Target, a DUF6884 domain-containing protein from Cyanophyceae (possibly a single domain): MHKSARYLLIISCSQRKLSDHGFLPAIARYDGGHFRVLRKAQRDGYWSNHIDVLILSAKYGLIEGCTPIANYEQRMNKKRACELKSQVKQTLKIYVKKNVYRELYVDLGQNYQLAIEELGELFKDSLVTYAQGRIGKRLKSLKDWLLAKHGG

Starting design, a 68-residue minibinder: QEQEFDYEDEEEALNEIEDSEEPAEGGVESLRARYRAATGGEESDDYFLLFLEIYFDDDEIEELLRRQ

Backbone model:
Amino acid sequence: MHKSARYLLIISCSQRKLSDHGFLPAIARYDGGHFRVLRKAQRDGYWSNHIDVLILSAKYGLIEGCTPIANYEQRMNKKRACELKSQVKQTLKIYVKKNVYRELYVDLGQNYQLAIEELGELFKDSLVTYAQGRIGKRLKSLKDWLLAKHGG
Amino acid sequence: QEQEFDYEDEEEALNEIEDSEEPAEGGVESLRARYRAATGGEESDDYFLLFLEIYFDDDEIEELLRRQ
């Protein structure tokens, strides 16, 4: 019969961060609009446990949403994105072996996109969806995607 | 010239709306105008409504609508 699919969400970090001292999981540290959409989905009960989250950090590279991080300030630029390509590729290779993903949802800022090479070559059996448009459309598209994965 | 916009600057502008002194002052139409200015143009009203949902709590949204 039908089996539950898994999904991989890849998003840029945000400049806005919670100012708490010490460490927070990365997904809780960042406080830009995309992360508020994720937290709203969790609070409102439409978050799917079949979504794995990777966050592309200007400081740490591609990290899991659960990775504990301190507060920091480092803006992504093209040079830094290029420096991160190797770490990003190695992390993605781990994930391609870890699960068979039905879909990857990719929502990256322009400079962040430079750190990720063609995902179709790595995730041959997955649909790869790239978020498009300006901030309003991207936030709405993310919410709609989360709702769709919750309903099944 | 396929991509002219960097949404990250727009996201910072939304943060500035939230950080402003008394962002609910002037009601929902004032806030909509500020949102539209920050996001650079015509957008679906659904996008503005989502901005309200994720940047303001229910009490603040009720106050914005009441001042309308």
């Amino acid at each position: 019969m039908h089996k539950s699919a898994r999904y991989l969400l890849i998003i840029s970090c945000s400049q806005r961060k919670l100012s708490d001292h010490g460490f927070l999981p990365a997904i809780a540290r960042y406080d830009g609009g995309h992360f508020r959409v994720l937290r709203k989905a969790q609070r409102d009960g439409y978050w799917s446990n079949h979504i794995d989250v990777l966050i592309l950090s200007a400081k740490y590279g591609l990290i899991e949403g659960c990775t504990p991080i301190a507060n920091y300030e480092q803006r992504m630029n093209k040079k830094r994105a290029c420096e991160l390509k190797s770490q990003v590729k190695q992390t993605l290779k781990i994930y391609v072996k870890k699960n068979v993903y039905r879909e990857l949802y990719v929502d990256l800022g322009q400079n962040y996109q430079l750190a990720i090479e063609e995902l179709g070559e790595l995730f041959k059996d997955s649909l790869v969806t790239y978020a498009q448009g300006r901030i309003g459309k991207r936030l709405k598209s993310l919410k709609d995607w989360l709702l769709a994965k919750h309903g099944g | 010239q396929e991509q002219e916009f960097d949404y990250e600057d727009e996201e910072e502008a939304l943060n500035e709306i939230e950080d402003s002194e008394e962002p609910a002052e002037g009601g929902v139409e004032s806030l909509r105008a500020r949102y539209r200015a920050a996001t650079g143009g015509e957008e679906s009203d659904d996008y503005f409504l989502l901005f309200l949902e994720i940047y303001f709590d229910d009490d603040e949204i009720e106050e914005l609508l009441r001042r309308q």

The target site is rich in positive charge, including R16, R36, R75, R134 and K143, with the nonpolar I135 among them. The acidic binder meets it mainly through helices 1 and 3. All structures and outcomes here are computed predictions, not measurements. Each mutant is compared with the reference, the best design so far, and substitutions are always in the binder.

What do Y7V, E10Q, V28A and Y47D do to predicted affinity?

Result: Nothing meaningful. In helix 1, V7 loses tyrosine's hydrogen bond to target G109, and Q10 gives up the salt bridge to target R134. In helix 3, D47 touches only target G136, while position 28 stays off the interface. A new salt bridge from binder E8 to target R75 may compensate.

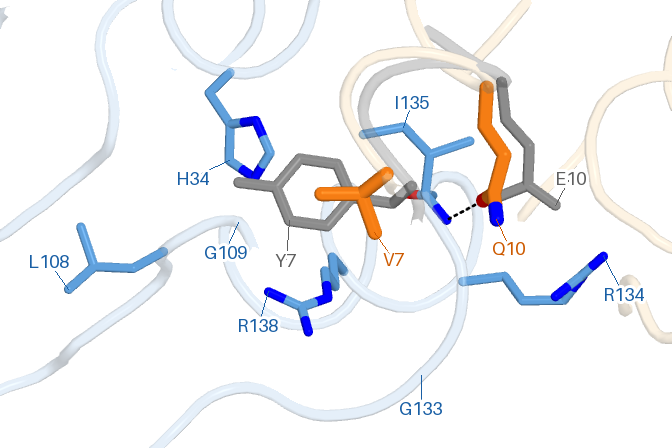
Y7V and E10Q near target R134, I135 and R138, with old side chains gray, new ones orange and target residues blue. Here and below, any dashes link polar atoms that lie close in one sampled model; the text follows the consensus of the predictions, so the two can differ.

Is the combination Y7I, E10Q, E11D and I54L an upgrade?

Result: Yes, a predicted upgrade, and the new reference. I7 lies against target R134, I135 and R138, Q10 keeps the backbone hydrogen bond to I135, and the shorter D11 still bonds to target G33. In helix 3, L54 trades target G33 for K40. Nonpolar side chains may suit the hydrocarbon stems of these basic residues, but no substitution can be credited alone.

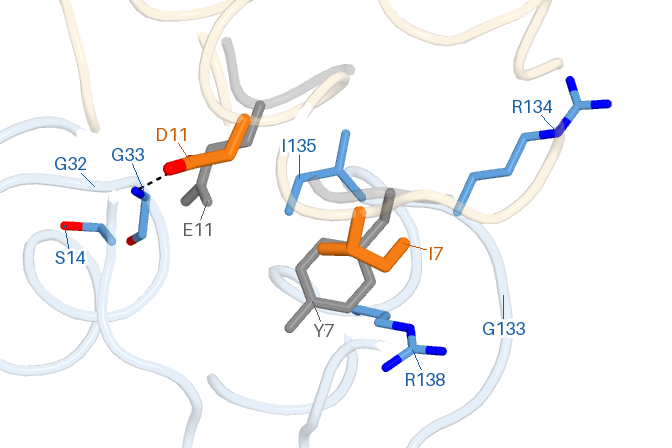
Y7I and E11D near target G32, G33, I135 and R138.

Do E2K, D11E, D19I and L54F make a gain-of-binding mutant?

Result: No, predicted binding drops sharply, and no reliable pose emerges. D19I removes the acid that paired with target R16, and E2K adds positive charge against a basic site. Phenylalanine may also crowd target R36 and V37.

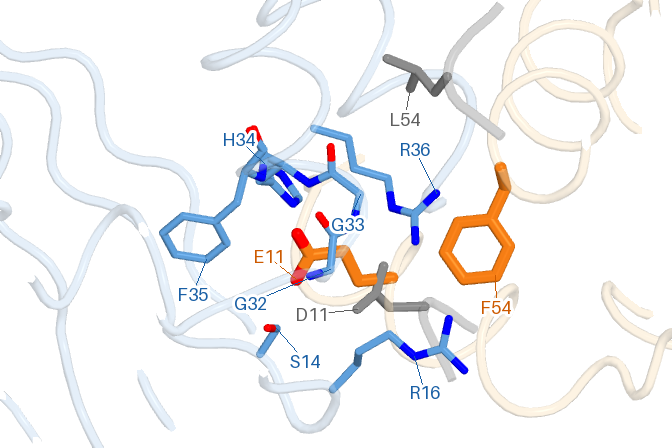
L54F and D11E, laid onto the reference pose, near target G32, G33 and R36.

How do E2Q, T39N and L54I affect predicted affinity?

Result: It holds steady. Q2 leaves target Q110, while N39, in helix 2, replaces contact with target I135 by hydrogen bonds to the I135 and G136 backbone. I54 still meets target R36 and V37, suggesting that either isomer fits.

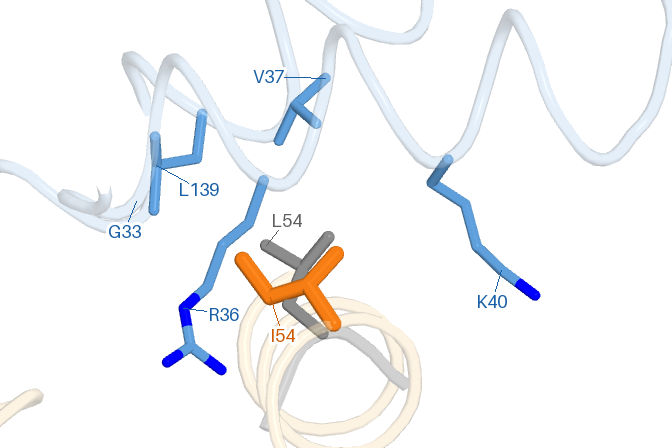
L54I beside target G33, R36, V37 and K40.

Are D6E, E8G, D9E and Q10E an upgrade?

Result: No, a large predicted downgrade, with a shifted pose. E6 bonds to target N111 and E10 regains the R134 salt bridge, but G8 loses target Y112 and E9 loses target R75. Glycine may also loosen helix 1.

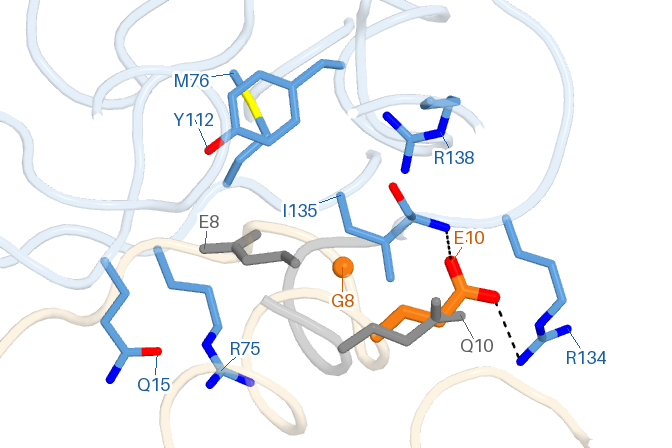
Q10E and E8G near target Y112, R134 and I135.

Does the mutant with E2D, I7M, N15L and D46E gain binding?

Result: No, predicted binding is about unchanged. M7 exchanges target R134 for H34, L15 still touches target R16, and E46 stays against target K140. D2 loses target Q110, and binder E18 loses its bridge to R16. Position 7 appears to accept several nonpolar shapes.

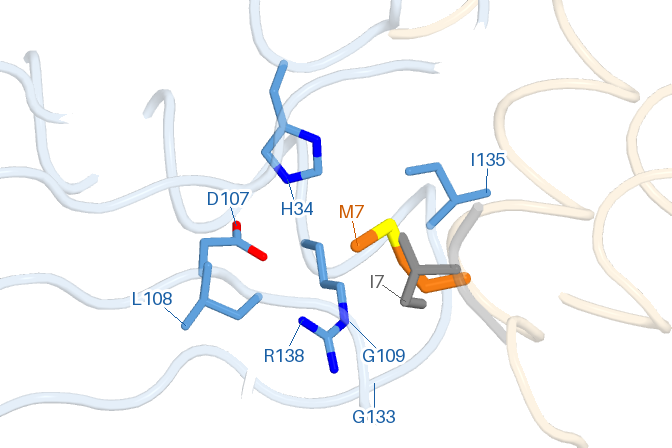
I7M among target H34, I135 and R138.

What happens to predicted affinity with E21P, T39N and D59E?

Result: It falls steeply. N39 bonds to the backbone of target G136, but the pose moves, separating helix 1 residues from target R75 and R138. Positions 21 and 59 have no steady target contact, and N39 was tolerated earlier, so proline may be reshaping the loop after helix 1.

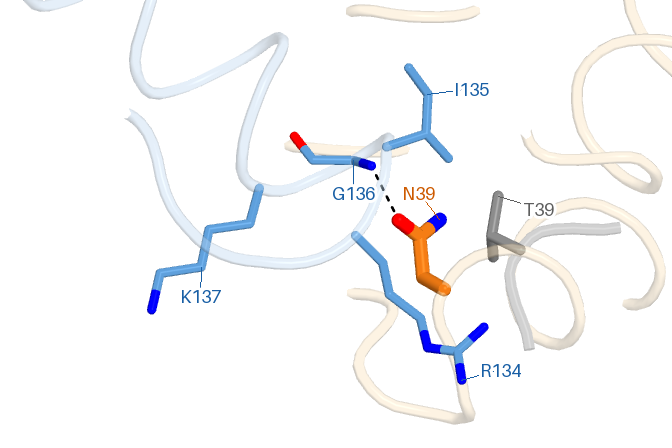
T39N beside target I135 and G136.

Do I7R, N15E and E42Y amount to an upgrade?

Result: No, a large predicted downgrade. R7 puts positive charge beside target R138, probably causing repulsion. Y42, in a loop, only grazes target R134 and loses glutamate's hydrogen bonds to the target's G136 and K137 backbone. E15 keeps target R16, but binder D11 loses its hold on target G33.

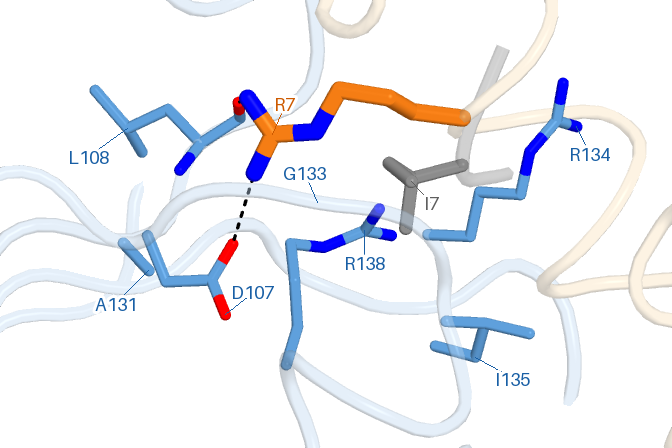
I7R near target R134, I135 and R138.

Should E8W, N15Q, Y47T and Y55D be considered a gain-of-binding set?

Result: No, predicted binding is far weaker, without a dependable pose. Helix 3 loses the aromatic rings that met target K137, K140 and R36, and tryptophan may be too bulky beside target Y112. The causes cannot be separated.

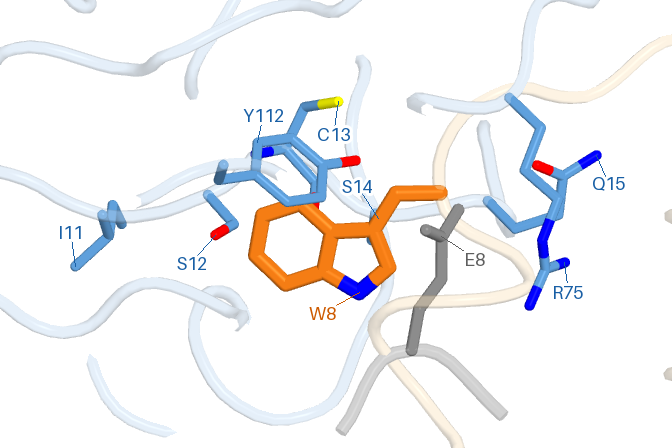
E8W, laid onto the reference pose, near target Q15, R75 and Y112.

What do D9E, T39N and D46E do to predicted affinity?

Result: They raise it, and this mutant becomes the reference. N39 bonds to the backbone of target G136, E46 stays against target K140, and E9 gives up the bridge to target R75. Each has appeared in a mutant that did not improve, and the contacts do not clearly explain the gain.

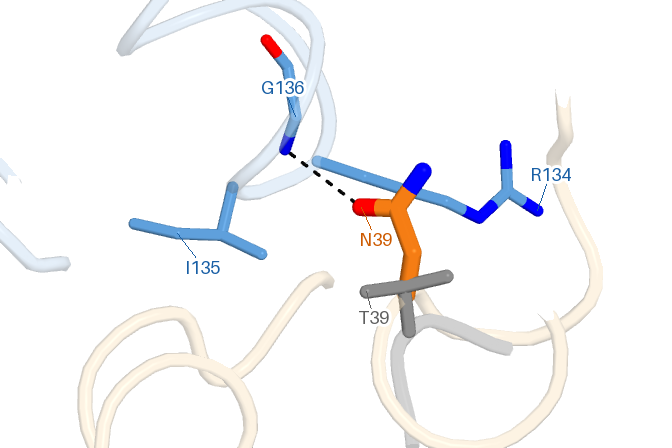
T39N next to target R134, I135 and G136.

Is the set E8A, Y47E, E53P and Y55F an upgrade?

Result: No, it is a steep predicted downgrade. A8 loses target Y112, E47 only brushes target K140, and F55 keeps target R36. P53 forfeits the salt bridge to target K143 and may distort helix 3. An acid at 47 was tolerated earlier, so the other substitutions may matter more.

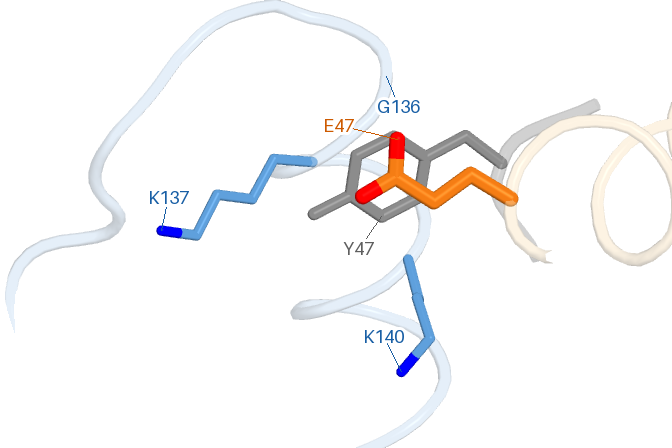
Y47E near target G136, K137 and K140.

Do F5M, I7L, Y47R and E53N gain binding?

Result: No, they bring a large predicted loss and no trustworthy pose. R47 would face target K137 and K140, while N53 cannot form a salt bridge with target K143, so charge matching probably suffers. M5 also removes the ring that lay against target G133 and R134.

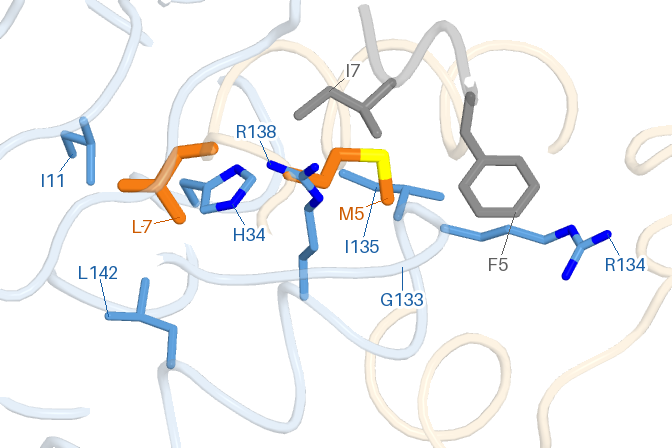
I7L and F5M, laid onto the reference pose, near target G133, R134 and R138.

How does predicted affinity respond to Q10Y, N15Q and E42Y?

Result: It drops sharply. Y10 touches target I135 but loses both the hydrogen bond to its backbone and the contact with target R134. Y42 again hardly reaches R134, while Q15 keeps target R16. A weaker grip around R134 is a plausible cause.

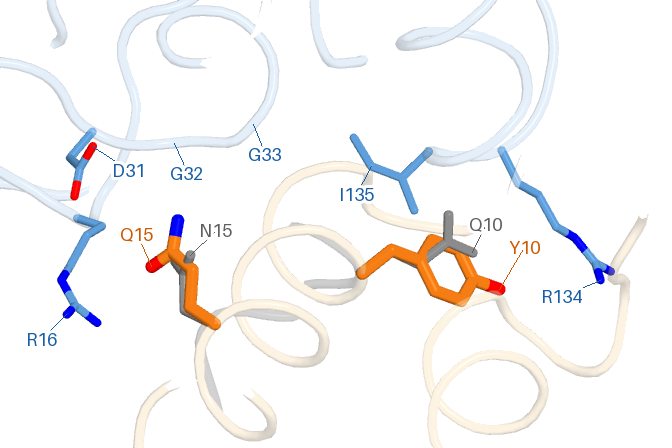
Q10Y and N15Q near target R16, R134 and I135.

Would E8L, N39V, E42Q and Y55D be an upgrade?

Result: No, a large predicted downgrade, with the pose uncertain. Valine lacks the amide that can bond to target G136, and D55 removes the ring beside target R36. The binder also loses the acids that met target Y112 and R134.

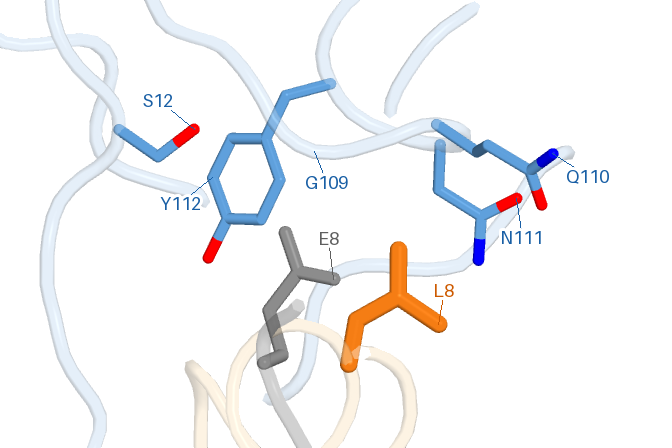
E8L near target G109, N111 and Y112.

Is the mutant with E2N, E8A, Q10L and L54W a gain-of-binding variant?

Result: No, it loses much predicted binding and has no reliable pose. L10 has no side-chain group to bond with target I135, and A8 again shortens the residue facing target Y112. Tryptophan, like phenylalanine, may be too large beside target R36 and V37.

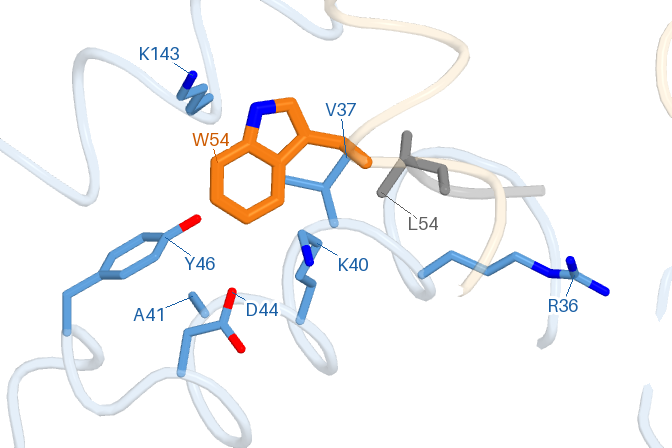
L54W near target R36, V37 and K40.

What do N39T, G40S, E46D and L50K do to predicted affinity?

Result: They lower it greatly, leaving the pose undetermined. T39 and D46 were both present in earlier references, which casts suspicion on the others. K50 replaces leucine against target L139 and K140 with a positive charge, and serine may strain the loop where glycine's backbone bonded to target R134.

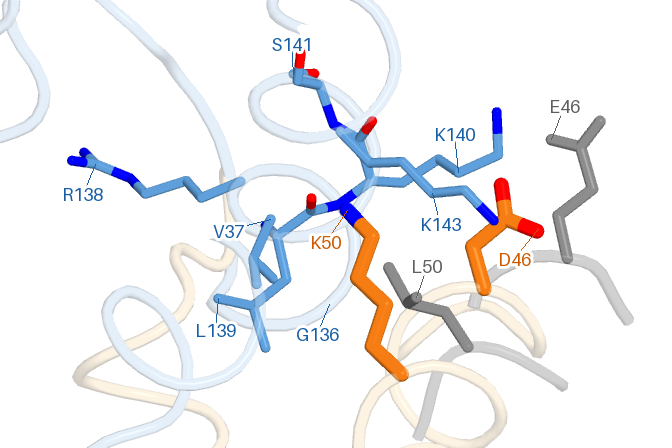
L50K and E46D, laid onto the reference pose, near target L139, K140 and K143.

The best design carries Y7I, D9E, E10Q, E11D, T39N, D46E and I54L, and has a confidently modelled interface: QEQEFDIEEQDEALNEIEDSEEPAEGGVESLRARYRAANGGEESDEYFLLFLELYFDDDEIEELLRRQ

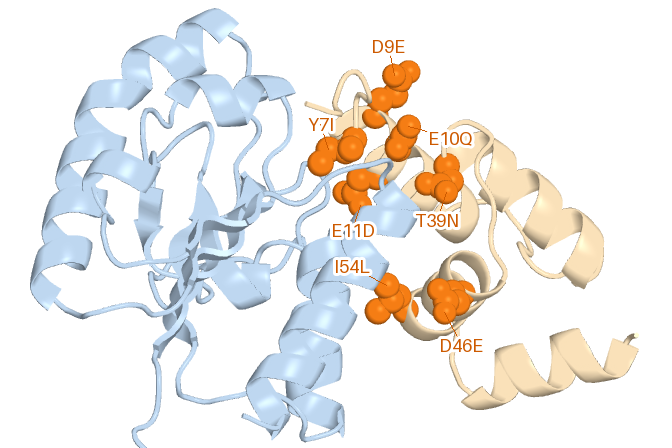
The final complex, with the target pale blue, the binder pale orange and side chains that differ from the start as orange spheres.

The predictions favor an acidic binder with well-placed nonpolar side chains, though every inference rests on grouped substitutions. Binder E12, E18, D19 and E53 supply salt bridges to target R75, R16, R36 and K143. Q10, D11, N39 and G40 bond to the target backbone at G33 and from R134 to G136. Positions 7, 50 and 54 suit medium-sized nonpolar residues, L14 covers target I135, and F5, Y47 and Y55 rest against basic residues. Glutamate is best kept at 8 and 42, since every mutant replacing either fares much worse.

The predictions disfavor positive charge at binder positions 7, 47 and 50, large rings at 10, 42 and 54, proline at 21 or 53, and aspartate at 55.